The starting design was a 69-residue minibinder built on two helices, laid against a mitochondrial oligoribonuclease from Myxobolidae. All complexes described here were models, and the binding outcomes were predicted from them, not measured.

Target sequence: MGCESRMIWVDIEMTGLDIKRDRILEVAALITDKNLSIIAEVSQDLIVHQPREVLDGVDDWCKETHGKNGLTEESLKSEITIEQADKMLVEFLRNHTPYKKCPLAGNSVYSDKKFMEIFMPLSFDHMFHRVIDVSSISEVLIRWNPEIRFYDISKPRHRALDDIKRSVRQLRFYKKMVFDKLAQVN

Starting design: MSEKERELKELQEEFKKLLPGFIEVFKEKMSQIPPGDYEEIKKTTEKYKDMVKDFFEFYQREFELILNR

Here is the predicted structure of the unmutated complex.
Amino acid sequence: MGCESRMIWVDIEMTGLDIKRDRILEVAALITDKNLSIIAEVSQDLIVHQPREVLDGVDDWCKETHGKNGLTEESLKSEITIEQADKMLVEFLRNHTPYKKCPLAGNSVYSDKKFMEIFMPLSFDHMFHRVIDVSSISEVLIRWNPEIRFYDISKPRHRALDDIKRSVRQLRFYKKMVFDKLAQVN
Amino acid sequence: MSEKERELKELQEEFKKLLPGFIEVFKEKMSQIPPGDYEEIKKTTEKYKDMVKDFFEFYQREFELILNR
């Protein structure tokens, strides 16, 4: 079915990568079809409240990055708990994807998946168990087709919706430059 | 700067950064072909031509997606 081929694109901004210490600050999501056309996206990023103690306890890179992009102040001011963000996200997913059929997609999604499993269990339960990790495709291309380069060209903005849209464009680039050519008859 | 203008500028910078990589790969592949092997030269130049064409079409389409919103 067409809906089962959809991809759930999520990006999570976190205070760090340690699930015991670190916490989610921002979540954004969008849905694409199998051709990477955007079908739906959250109307605005879900900024999750974290207390000053959590935000002050991060390393210098996180303080500088999230201070410069405004995320630290937005997190302090937000009234949205992680549980509320999970409920809002899973409702969005249910409106656009069938239960347990559509994979989580993104760039370097291992940490995103771990954090969602712990902190956003409703949304995690909705997704298929496999992932589409654009960074894995990048690593294969680095080894086999280095002429097809996307990985060196831009730094993430570290705001979730902008980062998702760049990841979708990256996979569209790979689709055009690699996968669509496999079907061509010349 | 509007959001659309920012997206377009970001796309321009992406294009500028990626394009030299195609040139460098082509130079490397051409240097590996024996000088008299015209069949391999022809095959290599046609493949590079197709890659560059697809690269330009990709970015033309990405620009159109932003401009048409």
């Amino acid at each position: 079915m067409g809906c089962e081929s959809r991809m759930i694109w999520v990006d999570i901004e976190m205070t760090g990568l340690d699930i015991k210490r670190d916490r989610i600050l921002e979540v954004a999501a969008l849905i694409t079809d199998k051709n990477l056309s955007i079908i739906a996206e959250v109307s605005q990023d879900l900024i999750v409240h974290q207390p000053r103690e959590v935000l002050d306890g991060v390393d210098d890179w996180c303080k500088e990055t999230h201070g410069k992009n405004g995320l630290t102040e937005e997190s302090l001011k937000s009234e949205i708990t992680i549980e509320q963000a999970d409920k809002m996200l899973v409702e969005f997913l249910r409106n656009h994807t069938p239960y347990k059929k559509c994979p989580l997609a993104g760039n370097s999604v291992y940490s995103d998946k771990k954090f969602m499993e712990i902190f956003m269990p409703l949304s995690f339960d909705h997704m298929f168990h496999r992932v589409i990790d654009v960074s894995s495709i990048s690593e294969v291309l680095i080894r086999w087709n280095p002429e097809i380069r996307f990985y060196d060209i831009s730094k993430p903005r570290h705001r979730a919706l902008d980062d998702i849209k760049r990841s979708v464009r990256q996979l569209r680039f790979y689709k055009k430059m690699v996968f669509d050519k496999l079907a061509q008859v010349n | 700067m509007s959001e659309k203008e920012r997206e377009l500028k970001e796309l321009q910078e992406e294009f500028k950064k990626l394009l030299p990589g195609f040139i460098e790969v082509f130079k490397e592949k051409m240097s590996q072909i024996p000088p008299g092997d015209y069949e391999e030269i022809k095959k290599t130049t046609e493949k590079y031509k197709d890659m560059v064409k697809d690269f330009f079409e990709f970015y033309q389409r990405e620009f159109e997606l932003i401009l048409n919103r």

Residues numbered up to 69 belong to the binder, and higher numbers to the target. Binder helix 1 ran along a target loop, with Leu18 against Arg149 and Phe150, and Glu14 paired with Arg169 on the neighboring target helix. Binder helix 2 covered that basic helix: Phe58 lay against Arg169, Arg172, Phe173 and Lys176, flanked by salt bridges from Asp54, Glu57 and Glu62. Each variant was compared with the parent sequence, meaning the best design up to that point.

## Variant 1

Arg6Asp, Glu10Asp and Glu14Met together left predicted binding about unchanged. Asp6 gave up a salt bridge to target Asp162, while Asp10 formed bridges to Arg157 and Arg166. Met14 still lay against Phe150 and Ile153, but touched Arg169 without pairing with its charge. These changes may have canceled out, and the parent sequence stayed.

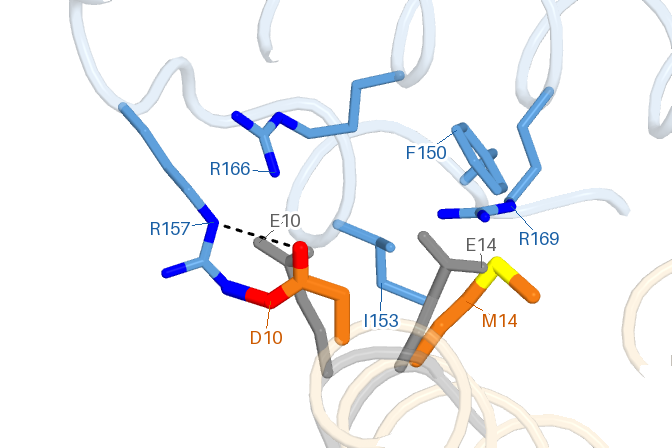
Glu14Met and Glu10Asp, with old side chains in gray, new ones in orange, and target Phe150, Ile153, Arg157, Arg166 and Arg169 in blue. The close-ups each come from a single predicted structure, whose polar contacts are dashed; the text goes by what most predictions agree on, which may be fewer bonds.

## Variant 2

Phe22Leu with Asp54Tyr gave a large predicted loss. Phe22 had rested on target Met177, and Asp54 had paired with Lys176 and Lys181. The variant could not be placed reliably, so its contacts were unknown. A bulky tyrosine may have crowded the lysines, but the smaller leucine could also have contributed.

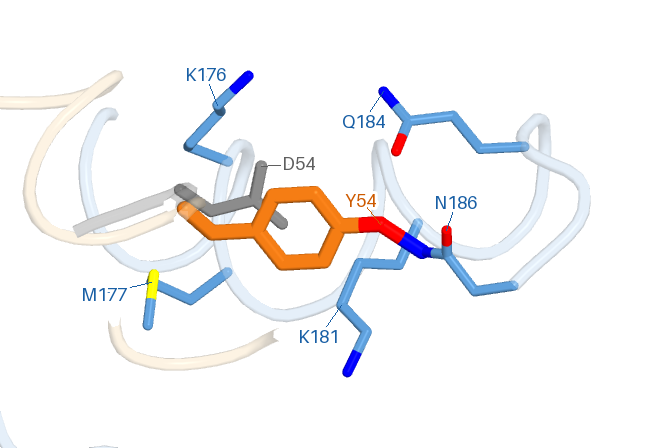
Asp54Tyr beside target Lys176, Met177 and Lys181.

## Variant 3

Leu18Asn, Val25Gln and Arg61Glu came out ahead in the prediction. Both new amides hydrogen-bonded to the target loop's backbone, Asn18 at Tyr151 and Gln25 at Pro146 and Glu147, which the old hydrocarbon side chains could not do. Glu61 paired with Lys176, where arginine had made no lasting contact. Any of these could have helped, and all three were carried forward.

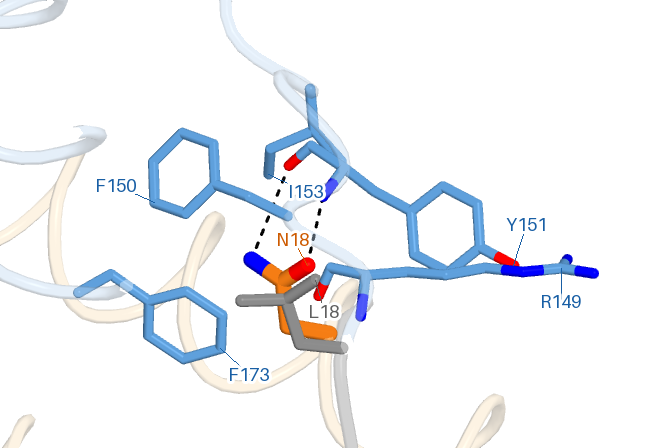
Leu18Asn near target Arg149, Phe150 and Tyr151.

## Variant 4

The predicted effect of Asp54Thr and Arg69Gln was positive. Thr54 exchanged a salt bridge with target Lys181 for a hydrogen bond, and nestled against Lys176, Met177 and Lys181. Gln69 removed a positive charge near Lys165. Closer packing or reduced repulsion could explain the gain, and both mutations entered the parent sequence.

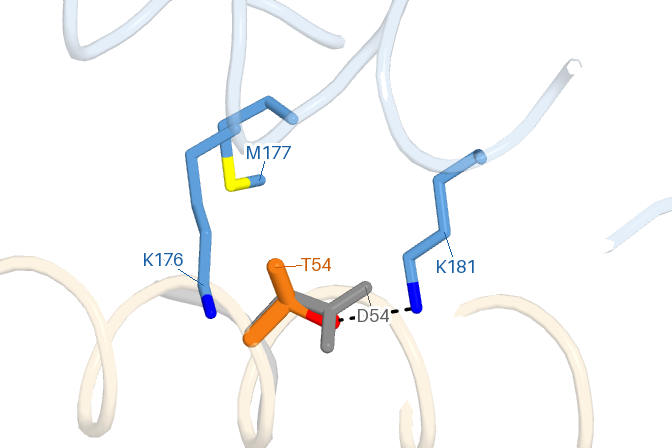
Asp54Thr among target Lys176, Met177 and Lys181.

## Variant 5

Lys47Glu and Met51Glu made a poorer predicted binder. Both original residues had touched target Glu147, Lys47 through a salt bridge. Glu47 lost contact, and Glu51 put one negative charge beside another, which probably suited this acidic spot badly. Neither was kept.

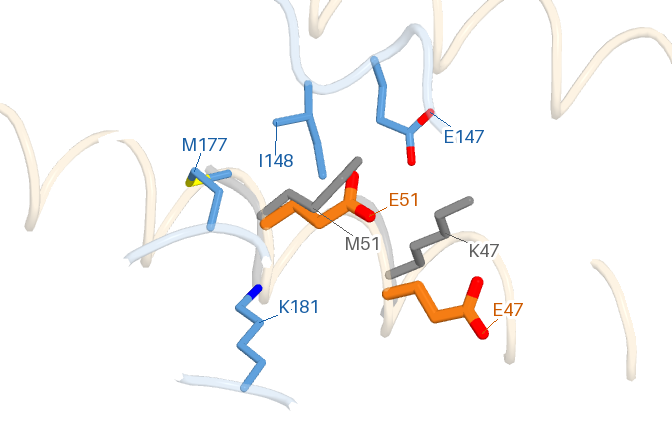
Met51Glu and Lys47Glu near target Glu147 and Ile148.

## Variant 6

Lys29Glu with Tyr38Glu produced a predicted gain and became the parent sequence. The contacts did not explain it. Neither position had held the target before, Glu38 still did not, and Glu29 sat near the like charge of Glu147. Glu10 also lost a salt bridge to Arg157.

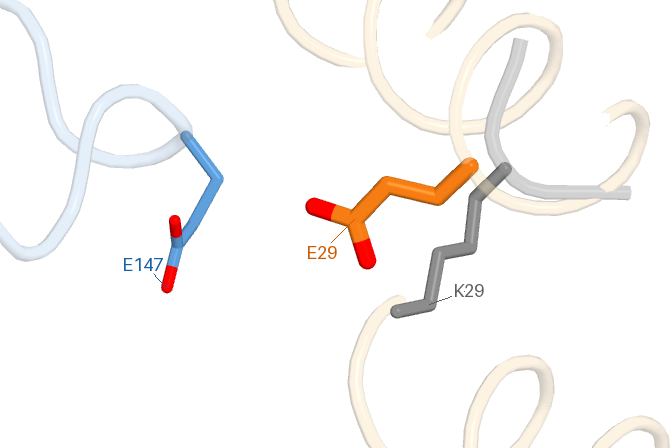
Lys29Glu and target Glu147.

## Variant 7

Phe55Leu and Phe58Trp were expected to reduce affinity. Leu55 only grazed target Phe173, against which the ring had packed. The larger Trp58 reached Phe150 but let go of Arg172, and Leu11 came away from Arg169. The two phenylalanines apparently fitted this patch better, and both stayed.

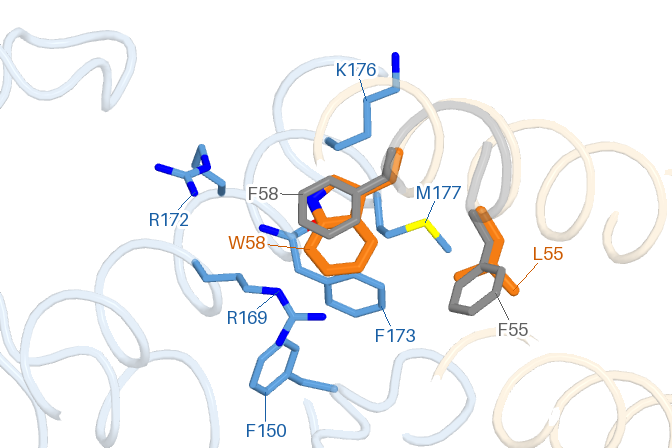
Phe58Trp and Phe55Leu with target Phe150, Arg169, Arg172 and Phe173.

## Variant 8

Leu11Tyr with Glu62Gln came out far behind in the prediction. Tyr11 touched target Arg169 as leucine had, but neutral Gln62 lost both the salt bridge to Arg172 and the packing on Arg169. Phe58 also slipped off Arg169. The missing charge was a plausible cause, though the bulkier tyrosine could not be excluded.

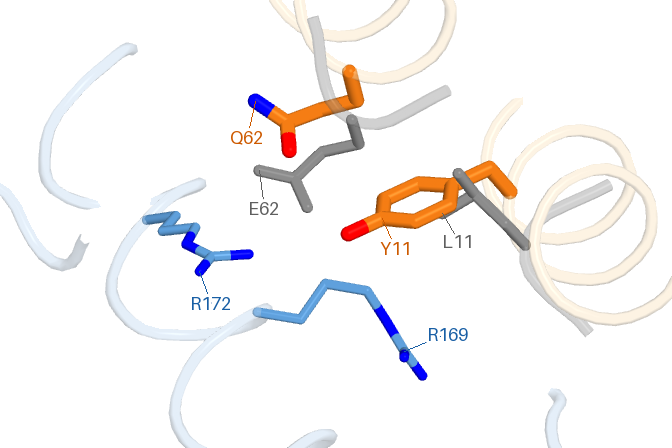
Leu11Tyr and Glu62Gln beside target Arg169 and Arg172.

## Variant 9

A predicted loss followed Phe22Asp, Gln25Glu and Tyr48Glu. Asp22 no longer covered target Met177, and positions 25 and 48 both stopped packing on Glu147, which also lost its salt bridge with Lys47. Glu25 paired with Arg149, but that seemingly could not make up for the lost packing.

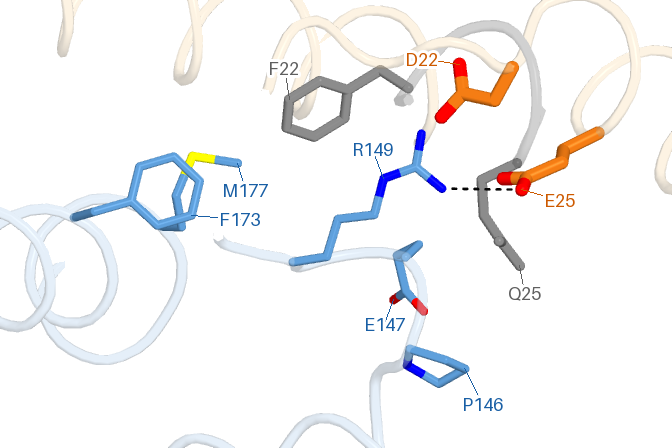
Gln25Glu and Phe22Asp near target Glu147, Arg149 and Met177.

## Variant 10

Glu14Trp, Asp50Tyr and Phe58Ala were expected to reduce affinity sharply. The binder shifted, with Trp14 against target Arg149, Phe150, Tyr151 and Phe173, and Tyr50 against Lys176, Asp180 and Lys181. The replaced acids' salt bridges to Arg169 and Lys181 disappeared, and little Ala58 touched only Phe173. The new aromatic contacts apparently did not compensate.

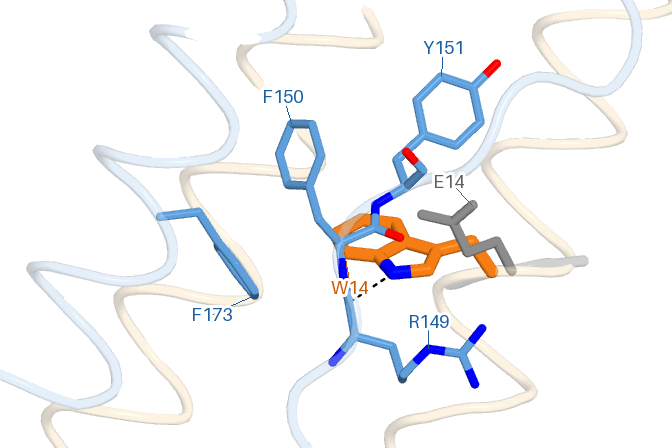
Glu14Trp near target Arg149, Phe150, Tyr151 and Phe173, with the old binder laid onto the new pose.

## Variant 11

Lys17Ile, Phe58Ile and Glu61Asp made a much poorer predicted binder. Each kept its predecessor's partners: Ile17 touched target Ile153, Ile58 the same helical patch, and Asp61 paired with Lys176. The contacts therefore explained little, although a branched isoleucine may have filled the patch less well than a flat ring.

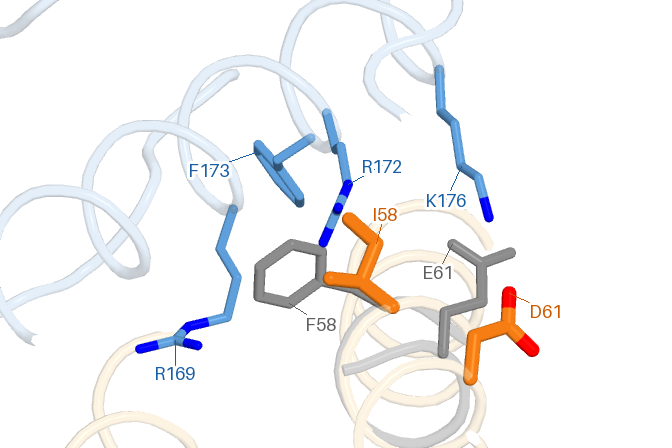
Phe58Ile and Glu61Asp by target Arg169, Arg172, Phe173 and Lys176, with the old binder laid onto the new pose.

## Variant 12

For Phe58Gln with Glu62Trp, the predicted effect was strongly negative. No dependable binding arrangement emerged. The mutations removed both the ring lying on the target helix and the acid paired with Arg172, and either might have been enough.

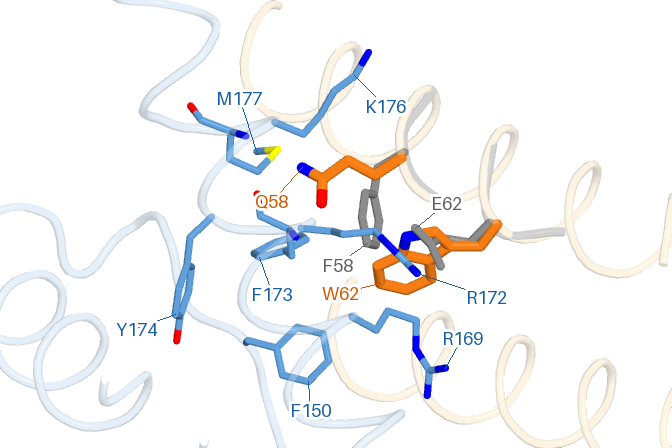
Phe58Gln and Glu62Trp near target Arg169, Arg172 and Phe173, with the variant laid onto the earlier design's pose.

## Variant 13

Gln32Ser, Thr45Ile and Val52Gly yielded a better predicted binder, and all were carried forward. None of these positions held the target before or after, so the effect was presumably indirect, perhaps through how the helices sat together. Elsewhere, Glu10 gained contacts with target Ser154 and Arg169, and Glu14 hydrogen-bonded to Tyr151, while Asn18 lost its bond to that residue's backbone.

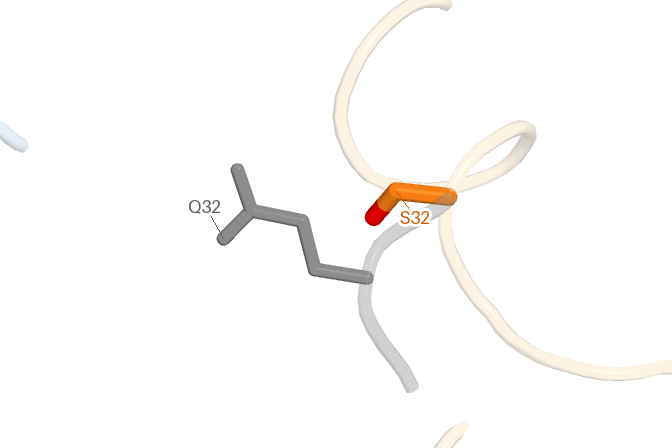
Gln32Ser, with no target residue close enough to be drawn.

## Variant 14

Arg6Ile, Glu14Gln and Glu62Ala brought a large predicted loss, and the model could not settle on a placement. Arg6 had only brushed the target, whereas Glu14 and Glu62 had paired with Arg169 and Arg172. Neutralizing both acids was the likelier cause, although Glu14 had been replaced in variant 1 without a net loss.

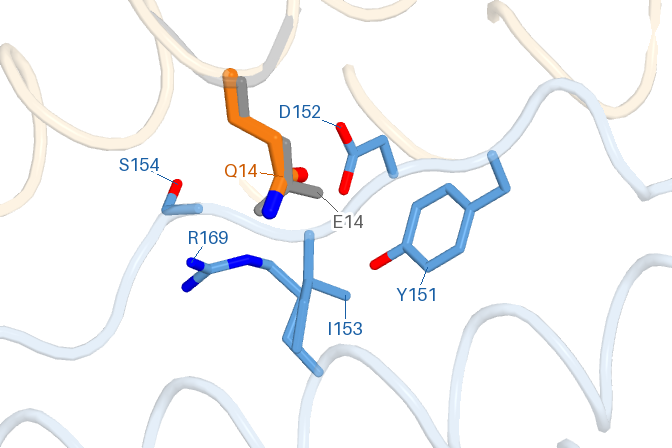
Glu14Gln near target Tyr151, Ile153 and Arg169, with the variant laid onto the earlier design's pose.

## Variant 15

Lys17Tyr and Met51Lys came out behind in the prediction. Lys17 had paired with target Asp152 and hydrogen-bonded to the Ile153 backbone, whereas Tyr17 hardly reached Asp152. Lys51 gained a salt bridge to Glu147 and a bond to the Met177 backbone, but the weakened hold on the loop may have counted for more.

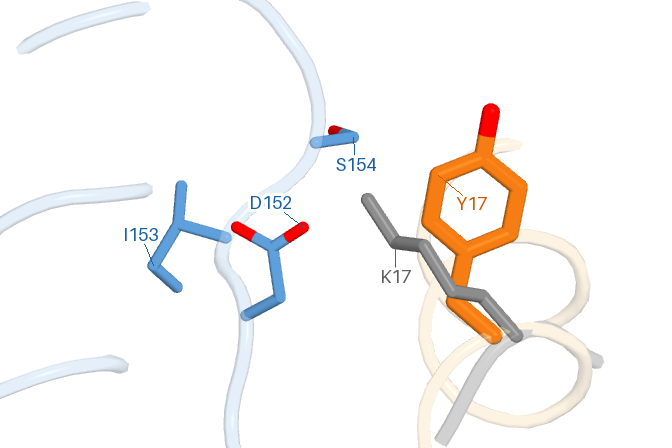
Lys17Tyr beside target Asp152, Ile153 and Ser154.

## Variant 16

The predicted effect of Arg6Gln and Lys17Arg was about neutral. Position 6 remained at the fringe of target Arg157. Arg17 kept the salt bridge to Asp152 and traded the backbone bond for contact with Ser154, suggesting that either basic residue could serve. The parent sequence stayed.

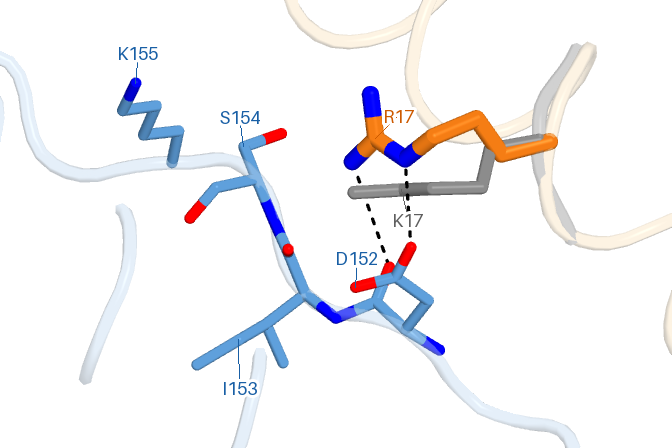
Lys17Arg beside target Asp152, Ile153 and Ser154.

## Final design

Variant 13 was the best overall, a large predicted gain over the start with a confidently modeled interface. It carried Leu18Asn, Val25Gln, Lys29Glu, Gln32Ser, Tyr38Glu, Thr45Ile, Val52Gly, Asp54Thr, Arg61Glu and Arg69Gln.

Final sequence: MSEKERELKELQEEFKKNLPGFIEQFKEEMSSIPPGDEEEIKKTIEKYKDMGKTFFEFYQEEFELILNQ

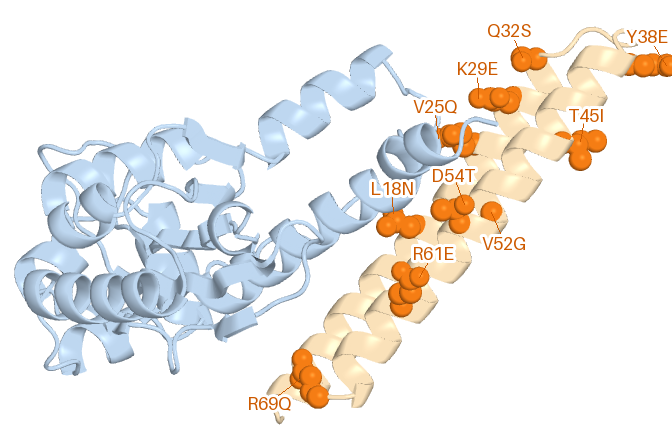
The whole final complex, with the target pale blue, the binder pale orange, and side chains that differ from the start as orange spheres.

## What the predictions favored

On the target's basic helix, the predictions favored an aromatic ring surrounded by acids. Binder Phe58 covered Arg169, Arg172, Phe173 and Lys176, while Glu62 paired with Arg172, Glu10 and Glu14 with Arg169, Glu57 and Glu61 with Lys176, and Asp50 with Lys181. A small polar threonine fitted position 54. Every variant replacing Phe58 or Glu62 fell behind, although neither was ever changed alone.

Along the target loop, they favored amides at binder positions 18 and 25 to bond with the backbone, a basic residue at 17 facing Asp152, and phenylalanines at 22 and 55, which ended up against Phe150. The changes to avoid were replacing those rings, neutralizing the acid facing Arg172, and putting acids at both 47 and 51 beside Glu147. Extra bulk or a new salt bridge did not by itself ensure a predicted gain.